Nanobody design against a bacterial cytochrome c

The target is a bacterial cytochrome c, or possibly one domain of it. The site is mostly helical and ends in a loop near the C-terminus. The binder is a 113-residue nanobody, numbered sequentially rather than by an antibody scheme.

Target sequence: MKYGKLAAAAGLMLALAASHSMGQIQKGKTRPLETKVWMKAVNQNHCGALAKQLKEGITDDKGWADAAMHAQMLSESGHVLMADGRCPDKVWADAAKQLREASEATLASVTAKNLDKARTDFQNVLASCKGCHSVHRKK

Starting nanobody: EVQLVESGGGVVQPGGSLRLSCVASRIDNLLFIMAWYRQTPGNQRDWLATIALFEPPDYADSVKGRFTVSRDNAKNTVYLQMNSLRPEDTALYYCRDDFLNYWGQGTLVTVSS

The predicted pose of the binder on its target:
Amino acid sequence: MKYGKLAAAAGLMLALAASHSMGQIQKGKTRPLETKVWMKAVNQNHCGALAKQLKEGITDDKGWADAAMHAQMLSESGHVLMADGRCPDKVWADAAKQLREASEATLASVTAKNLDKARTDFQNVLASCKGCHSVHRKK
Amino acid sequence: EVQLVESGGGVVQPGGSLRLSCVASRIDNLLFIMAWYRQTPGNQRDWLATIALFEPPDYADSVKGRFTVSRDNAKNTVYLQMNSLRPEDTALYYCRDDFLNYWGQGTLVTVSS
Repeated sequence: MKYGKLAAAAGLMLALAASHSMGQIQKGKTRPLETKVWMKAVNQNHCGALAKQLKEGITDDKGWADAAMHAQMLSESGHVLMADGRCPDKVWADAAKQLREASEATLASVTAKNLDKARTDFQNVLASCKGCHSVHRKK
Repeated sequence: EVQLVESGGGVVQPGGSLRLSCVASRIDNLLFIMAWYRQTPGNQRDWLATIALFEPPDYADSVKGRFTVSRDNAKNTVYLQMNSLRPEDTALYYCRDDFLNYWGQGTLVTVSS
């Protein structure tokens, strides 16, 4: 809509805008990693594990170390999602930035063993996923 | 794959109450960000309420104070308690997994004499 009805014969990038969002999970431009494989192996796995830990509470040093590992992986995912031409628009870029920042905040709070703050910081991680999925993930 | 099933809709008089349920198909689904919407014929779905794991629920102004969203994680269920119902609340009510972008099929609520 915002990208307009473009009749330009020049073959502008917007000519493909009519099918933008098709295949919301994109393969990297030069590397073989499919973004959807990364989302399942990293985002879904670590986000699910961390959510479970924070919901149940963390009571030992191993648990806190595991939570920190999950937060680190989620922060790195925000970089991978921007890499190798994967980012198709501003919604994606904003979500990846929020993912990185919220995951770093979560890492800090789990490192401090502050469960309540970690829960709050992690909710911002989940919000980043919602923002991107509403545009780039088909049901 | 997540499937969402709403229930609890029905016919109720103005001023009455109903409790809607939304059950997710997987027992270990954490229901990260869940929401309720409603739709009248010919209109877009209107957001009503959102419940997330670690934030207070959020509500549309039109239902704030009358509707309450809650969860029972042991049952993999989200609820919408609707009080002080009005004829304009008549609609098809949908549960949505806002995290994964999945919709339920809807449950009809009719508020009439």

Nothing here is measured: the structures are computed, and each effect comes from comparing predicted interfaces. Every step modifies the best design so far, called the reference. Replacements are always in the binder.

The first step is L to N at position 30 in CDR1, where the leucine rests against target A51 and K52. The replacement is predicted to strengthen binding and enters the reference. N30 only grazes target G48, while binder F99 gains contact with target H133 and framework N73 loses target K55. The contacts offer no clear explanation, though a small polar residue may suit this spot better than a hydrophobic one.

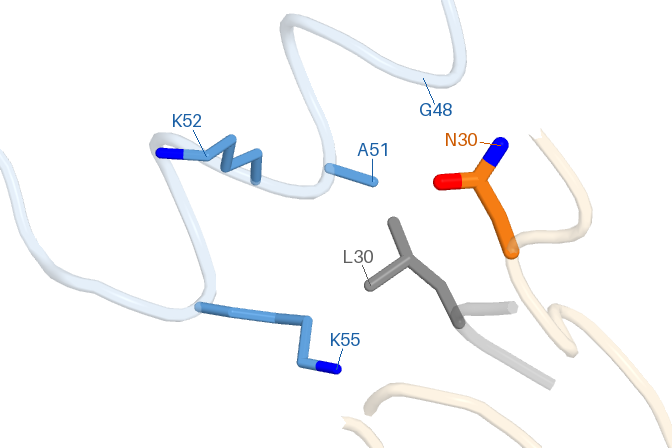
L to N at position 30 near target G48, A51, K52 and K55, with the old side chain gray, the new one orange and target residues blue. Throughout, dashed lines are the polar contacts of just the one model drawn; the text goes by what most predictions agree on, which may be fewer bonds.

Next is L to I at position 53 in CDR2, where the leucine lies against target K55 and L126. Predicted binding is greatly reduced, and the reference stays. The variant has no reliable placement on the target. Isoleucine is just as hydrophobic but branches closer to the backbone, so shape probably matters here.

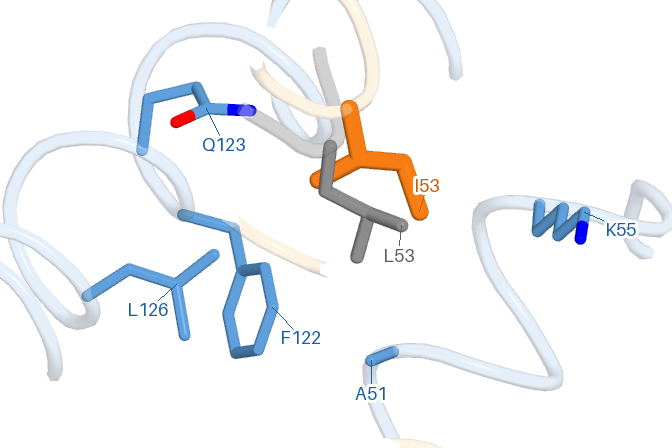
L to I at position 53, with target A51, K55, F122, Q123 and L126.

The next step pairs F to Y at position 32 in CDR1 with A to P at position 52 in CDR2. F32 touches target C47, A51 and L126, and A52 just reaches target Q123. The pair is expected to help, and both are carried forward. Y32 keeps the ring contacts and adds hydrogen bonds to the backbone of target C47 and G48, while P52 sits more fully against Q123. Proline may also stiffen the loop, but this step cannot divide the credit.

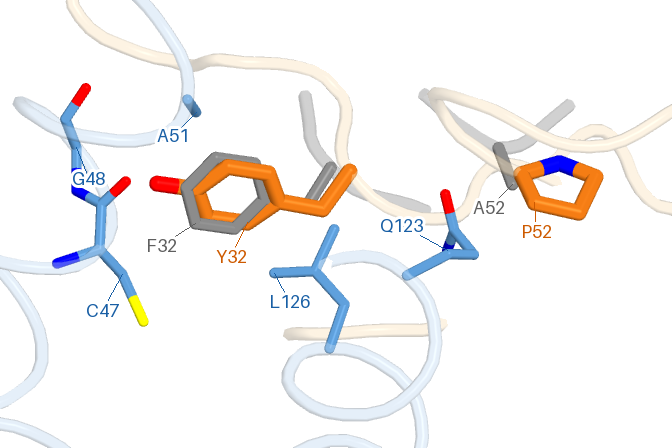
F to Y at position 32 and A to P at position 52, with target C47, G48, A51, Q123 and L126.

Y to D at position 32 then comes with I to L at position 33. The tyrosine makes the contacts just described, and I33 lies against target L126 and K130. Together they are predicted to impair binding severely and are dropped. No dependable pose emerges. Putting a charge in place of a ring beside L126 is plausibly costly, though the change at 33 could also be responsible.

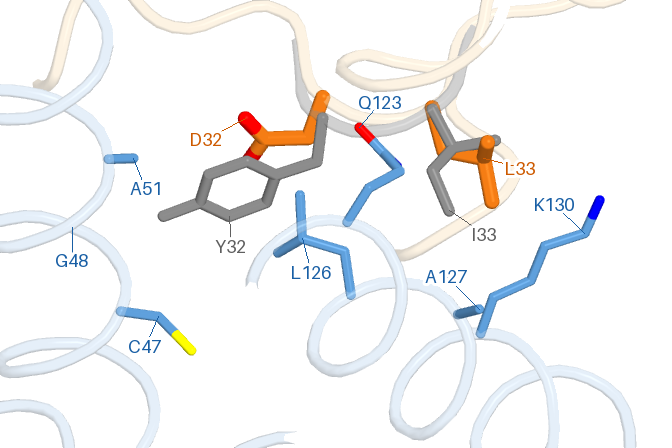
Y to D at position 32 and I to L at position 33, overlaid on the earlier pose near target C47, A51, L126 and K130.

In CDR3, L to I at position 100 alters a residue that touches target R137 and hydrogen-bonds to it through the binder backbone. Predicted binding is essentially unchanged, so leucine stays. Isoleucine keeps both interactions, as one might expect when the hydrogen bond does not involve the side chain.

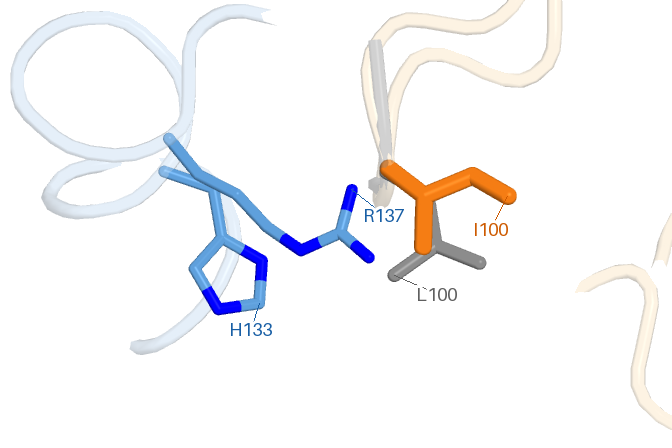
L to I at position 100, with target H133 and R137.

Back in CDR2, L to K at position 53 accompanies F to M at position 54. L53 touches target K55 and L126, F54 nestles among target L54, K55, R119 and F122, and both make backbone hydrogen bonds to target Q123. The combination is expected to hurt badly and is discarded. The model cannot place it with confidence. A lysine near target K55 may be repelled, and methionine lacks the flat ring, but the effects cannot be separated.

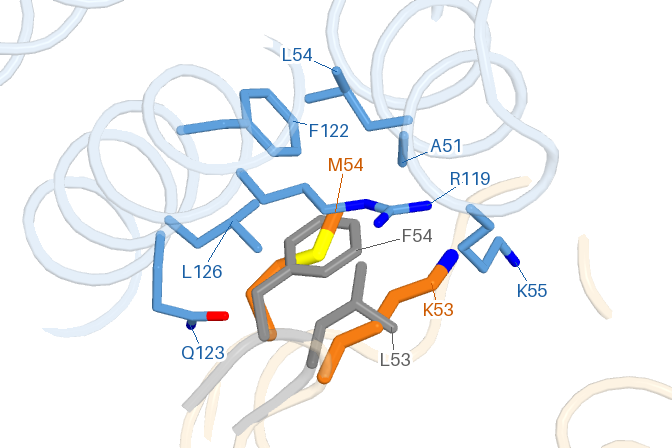
L to K at position 53 and F to M at position 54, overlaid on the earlier pose near target L54, K55, R119, F122 and L126.

Another step combines P to L at position 52 with F to L at position 99. P52 touches target Q123, while F99 contacts target L126, C129 and H133, with a backbone hydrogen bond to H133. Predicted binding falls sharply, and neither is kept. With no trustworthy pose, the cause is open: CDR2 may lose its shape, or leucine may fit poorly at 99.

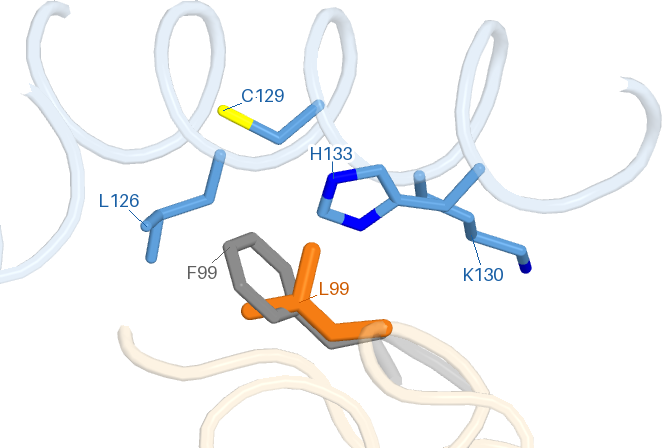
F to L at position 99, overlaid on the earlier pose near target L126, C129, K130 and H133.

L to Y at position 100 puts a ring in place of the leucine beside target R137. Predicted binding stays about level, and the reference is retained. Tyrosine preserves the R137 interactions and also reaches target H133, a contact that apparently adds little.

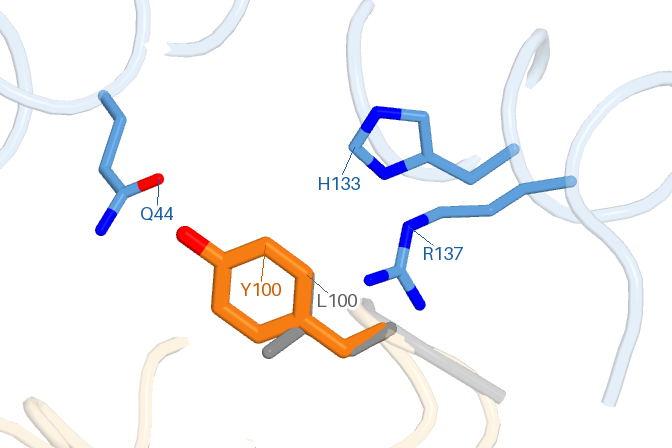
L to Y at position 100, with target Q44, H133 and R137.

F to Y at position 54 adds a hydroxyl to the ring lying among target L54, K55, R119 and F122. This is predicted to weaken binding greatly, so phenylalanine remains. The variant's position on the target is uncertain. The pocket may offer the hydroxyl neither room nor a hydrogen-bond partner.

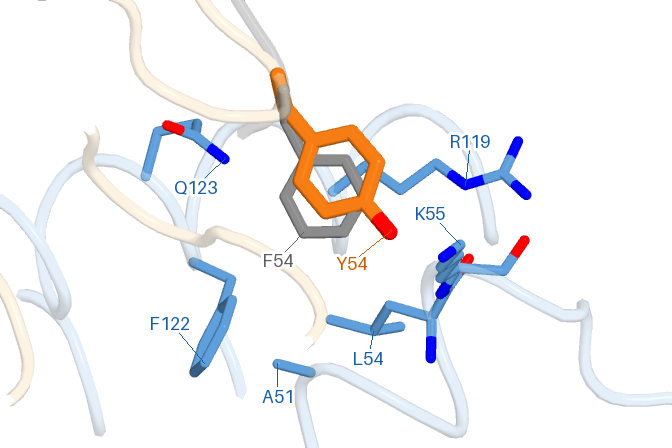
F to Y at position 54, with target A51, L54, K55, R119, F122 and Q123.

L to F at position 100 again replaces the leucine that touches and hydrogen-bonds to target R137. It makes little difference to predicted binding and is not adopted. F100 keeps those interactions and adds target H133, while binder Y32 loses target A51. The backbone bond, common to every variant here, seems more important than side-chain shape.

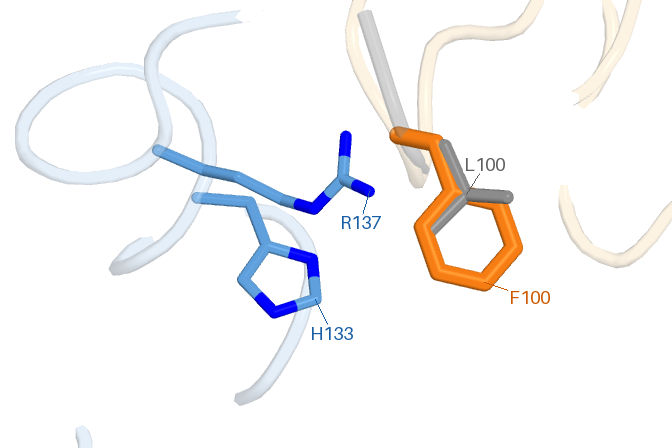
L to F at position 100, with target H133 and R137.

F to M at position 99 removes the ring that meets target L126, C129 and H133. Predicted binding is improved, and M99 joins the reference. Methionine still touches L126 and C129 and keeps the backbone bond to H133, though it no longer rests against that residue. In CDR1, N30 gains a hydrogen bond to the backbone of target G48, while Y32 loses its own bond there and its contact with target A51. A flexible, unbranched side chain may let the binder settle more favorably.

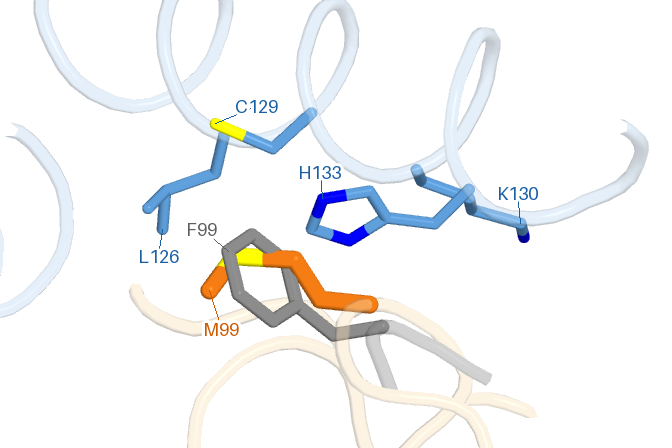
F to M at position 99, with target L126, C129, K130 and H133.

F to W at position 54 enlarges the ring held by target L54, K55, R119 and F122. The replacement is expected to hurt considerably and is set aside. No convincing pose is found. Together with the tyrosine result, this suggests a pocket with little room beyond phenylalanine.

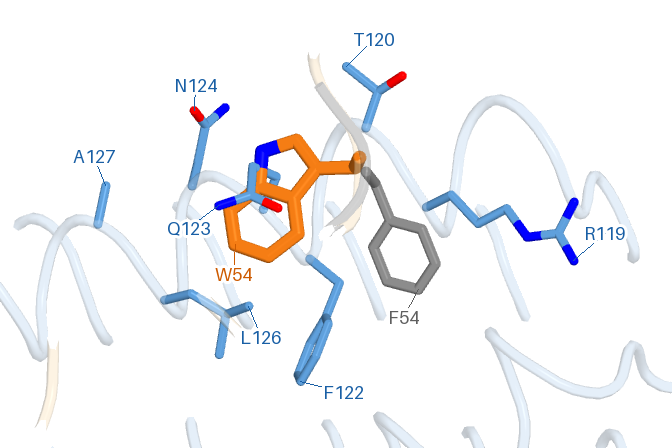
F to W at position 54, overlaid on the earlier pose near target R119, F122, Q123 and L126.

N to D at position 101 in CDR3 changes a residue that hydrogen-bonds to the backbone of target H133 and R137. It is predicted to impair binding, and asparagine stays. D101 loses those bonds and only brushes H133, and binder Y102 loses contact with target K139. The likely reason is that the asparagine amide can donate hydrogen bonds to backbone carbonyls, which aspartate cannot.

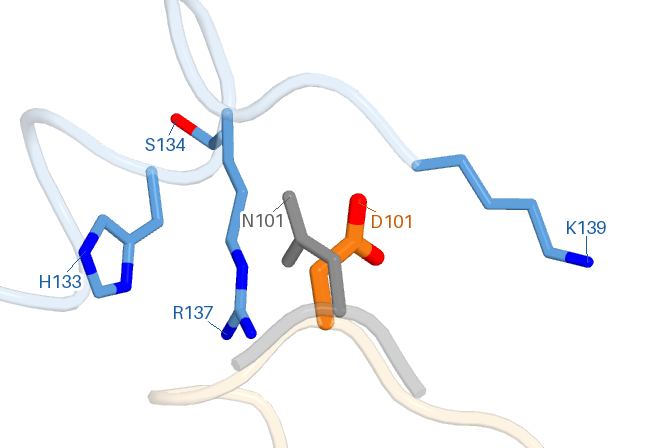
N to D at position 101, with target H133, S134, R137 and K139.

D to E at position 98 lengthens the CDR3 acid that forms a salt bridge with target K130. Predicted binding is reduced, leaving the reference as it is. The salt bridge survives and binder Y32 regains target A51, but binder N101 loses its bond to the backbone of target H133. The extra length may nudge CDR3 out of place.

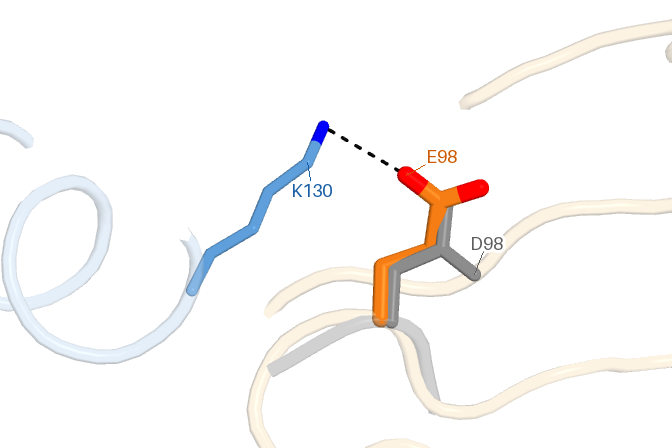
D to E at position 98, with target K130.

Y to F at position 102 takes the hydroxyl from a CDR3 residue that hydrogen-bonds to target R137 and touches both R137 and K139. The effect on predicted binding is negligible, and tyrosine is kept. F102 retains only the contact with R137, so the lost interactions appear to contribute little.

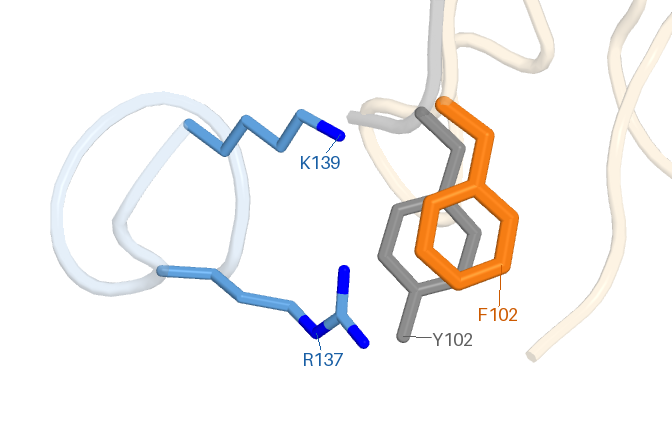
Y to F at position 102, with target R137 and K139.

Y to F at position 32 restores the starting residue, at a point where the tyrosine touches target C47 and L126. The reversion is predicted to weaken binding and is not kept. F32 holds those contacts and adds target A51, but binder N30 loses its hydrogen bonds to target G48 and K55. This isolates a benefit of the hydroxyl in the current reference, perhaps through the positioning of CDR1.

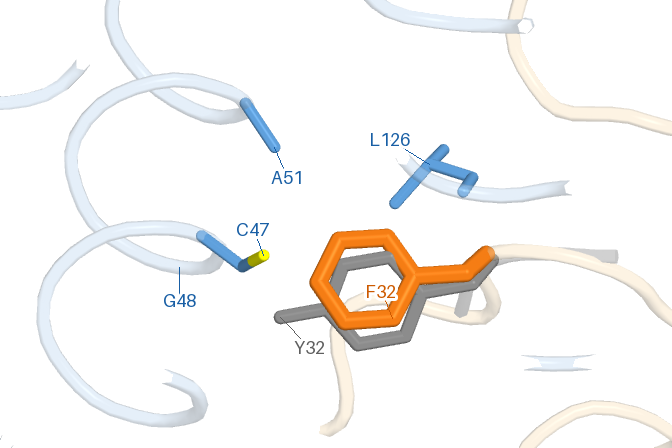
Y to F at position 32, with target C47, G48, A51 and L126.

N to K at position 30 replaces the asparagine that hydrogen-bonds to the backbone of target G48 and to target K55. A large drop in binding is predicted, so N30 remains. Lysine makes only glancing contact with those residues. Binder Y32 gains target A51, but N73 loses target K55 and N101 loses its bond to target H133. A long, positive side chain probably fits badly beside K55.

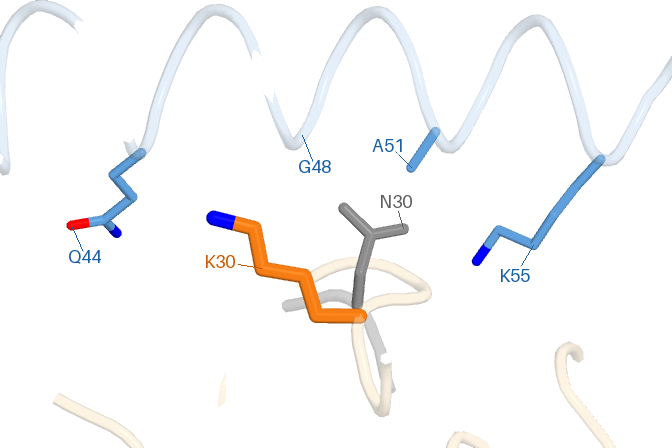
N to K at position 30, with target Q44, G48, A51 and K55.

The best design overall carries L to N at position 30, F to Y at position 32, A to P at position 52 and F to M at position 99. Its predicted binding is greatly improved over the start, although the modelled interface is only moderately confident.

Final nanobody: EVQLVESGGGVVQPGGSLRLSCVASRIDNNLYIMAWYRQTPGNQRDWLATIPLFEPPDYADSVKGRFTVSRDNAKNTVYLQMNSLRPEDTALYYCRDDMLNYWGQGTLVTVSS

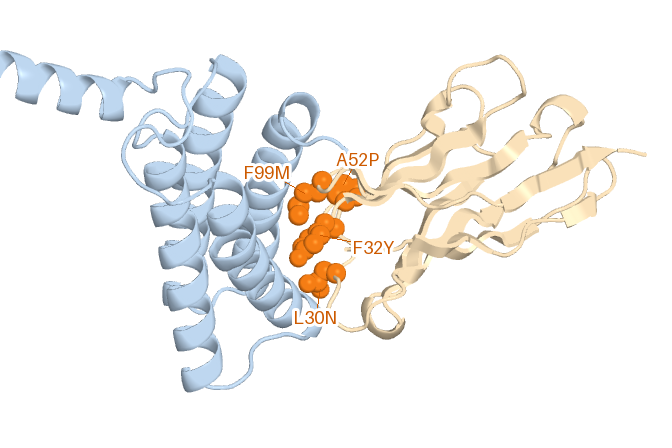
The final complex, with the target pale blue, the binder pale orange and side chains that differ from the start as orange spheres.

Against this target, the predictions favor closely fitted hydrophobic side chains on the helices: binder L53 beside target K55 and L126, F54 against target L54 and F122, and M99 against target L126 and C129. In CDR1 they favor tyrosine at 32 and a small, neutral hydrogen-bonding residue at 30. Binder I33 and P52 also sit in the interface, but neither is tested alone. CDR3 does best with the short acid D98 facing target K130 and the amide of N101 facing the target backbone at H133 and R137. Position 100 accepts varied hydrophobic residues, and 102 accepts phenylalanine or tyrosine. The predictions argue against branching near the backbone at 53, a larger or hydroxylated ring at 54, lysine at 30, a longer acid at 98 and aspartate at 101.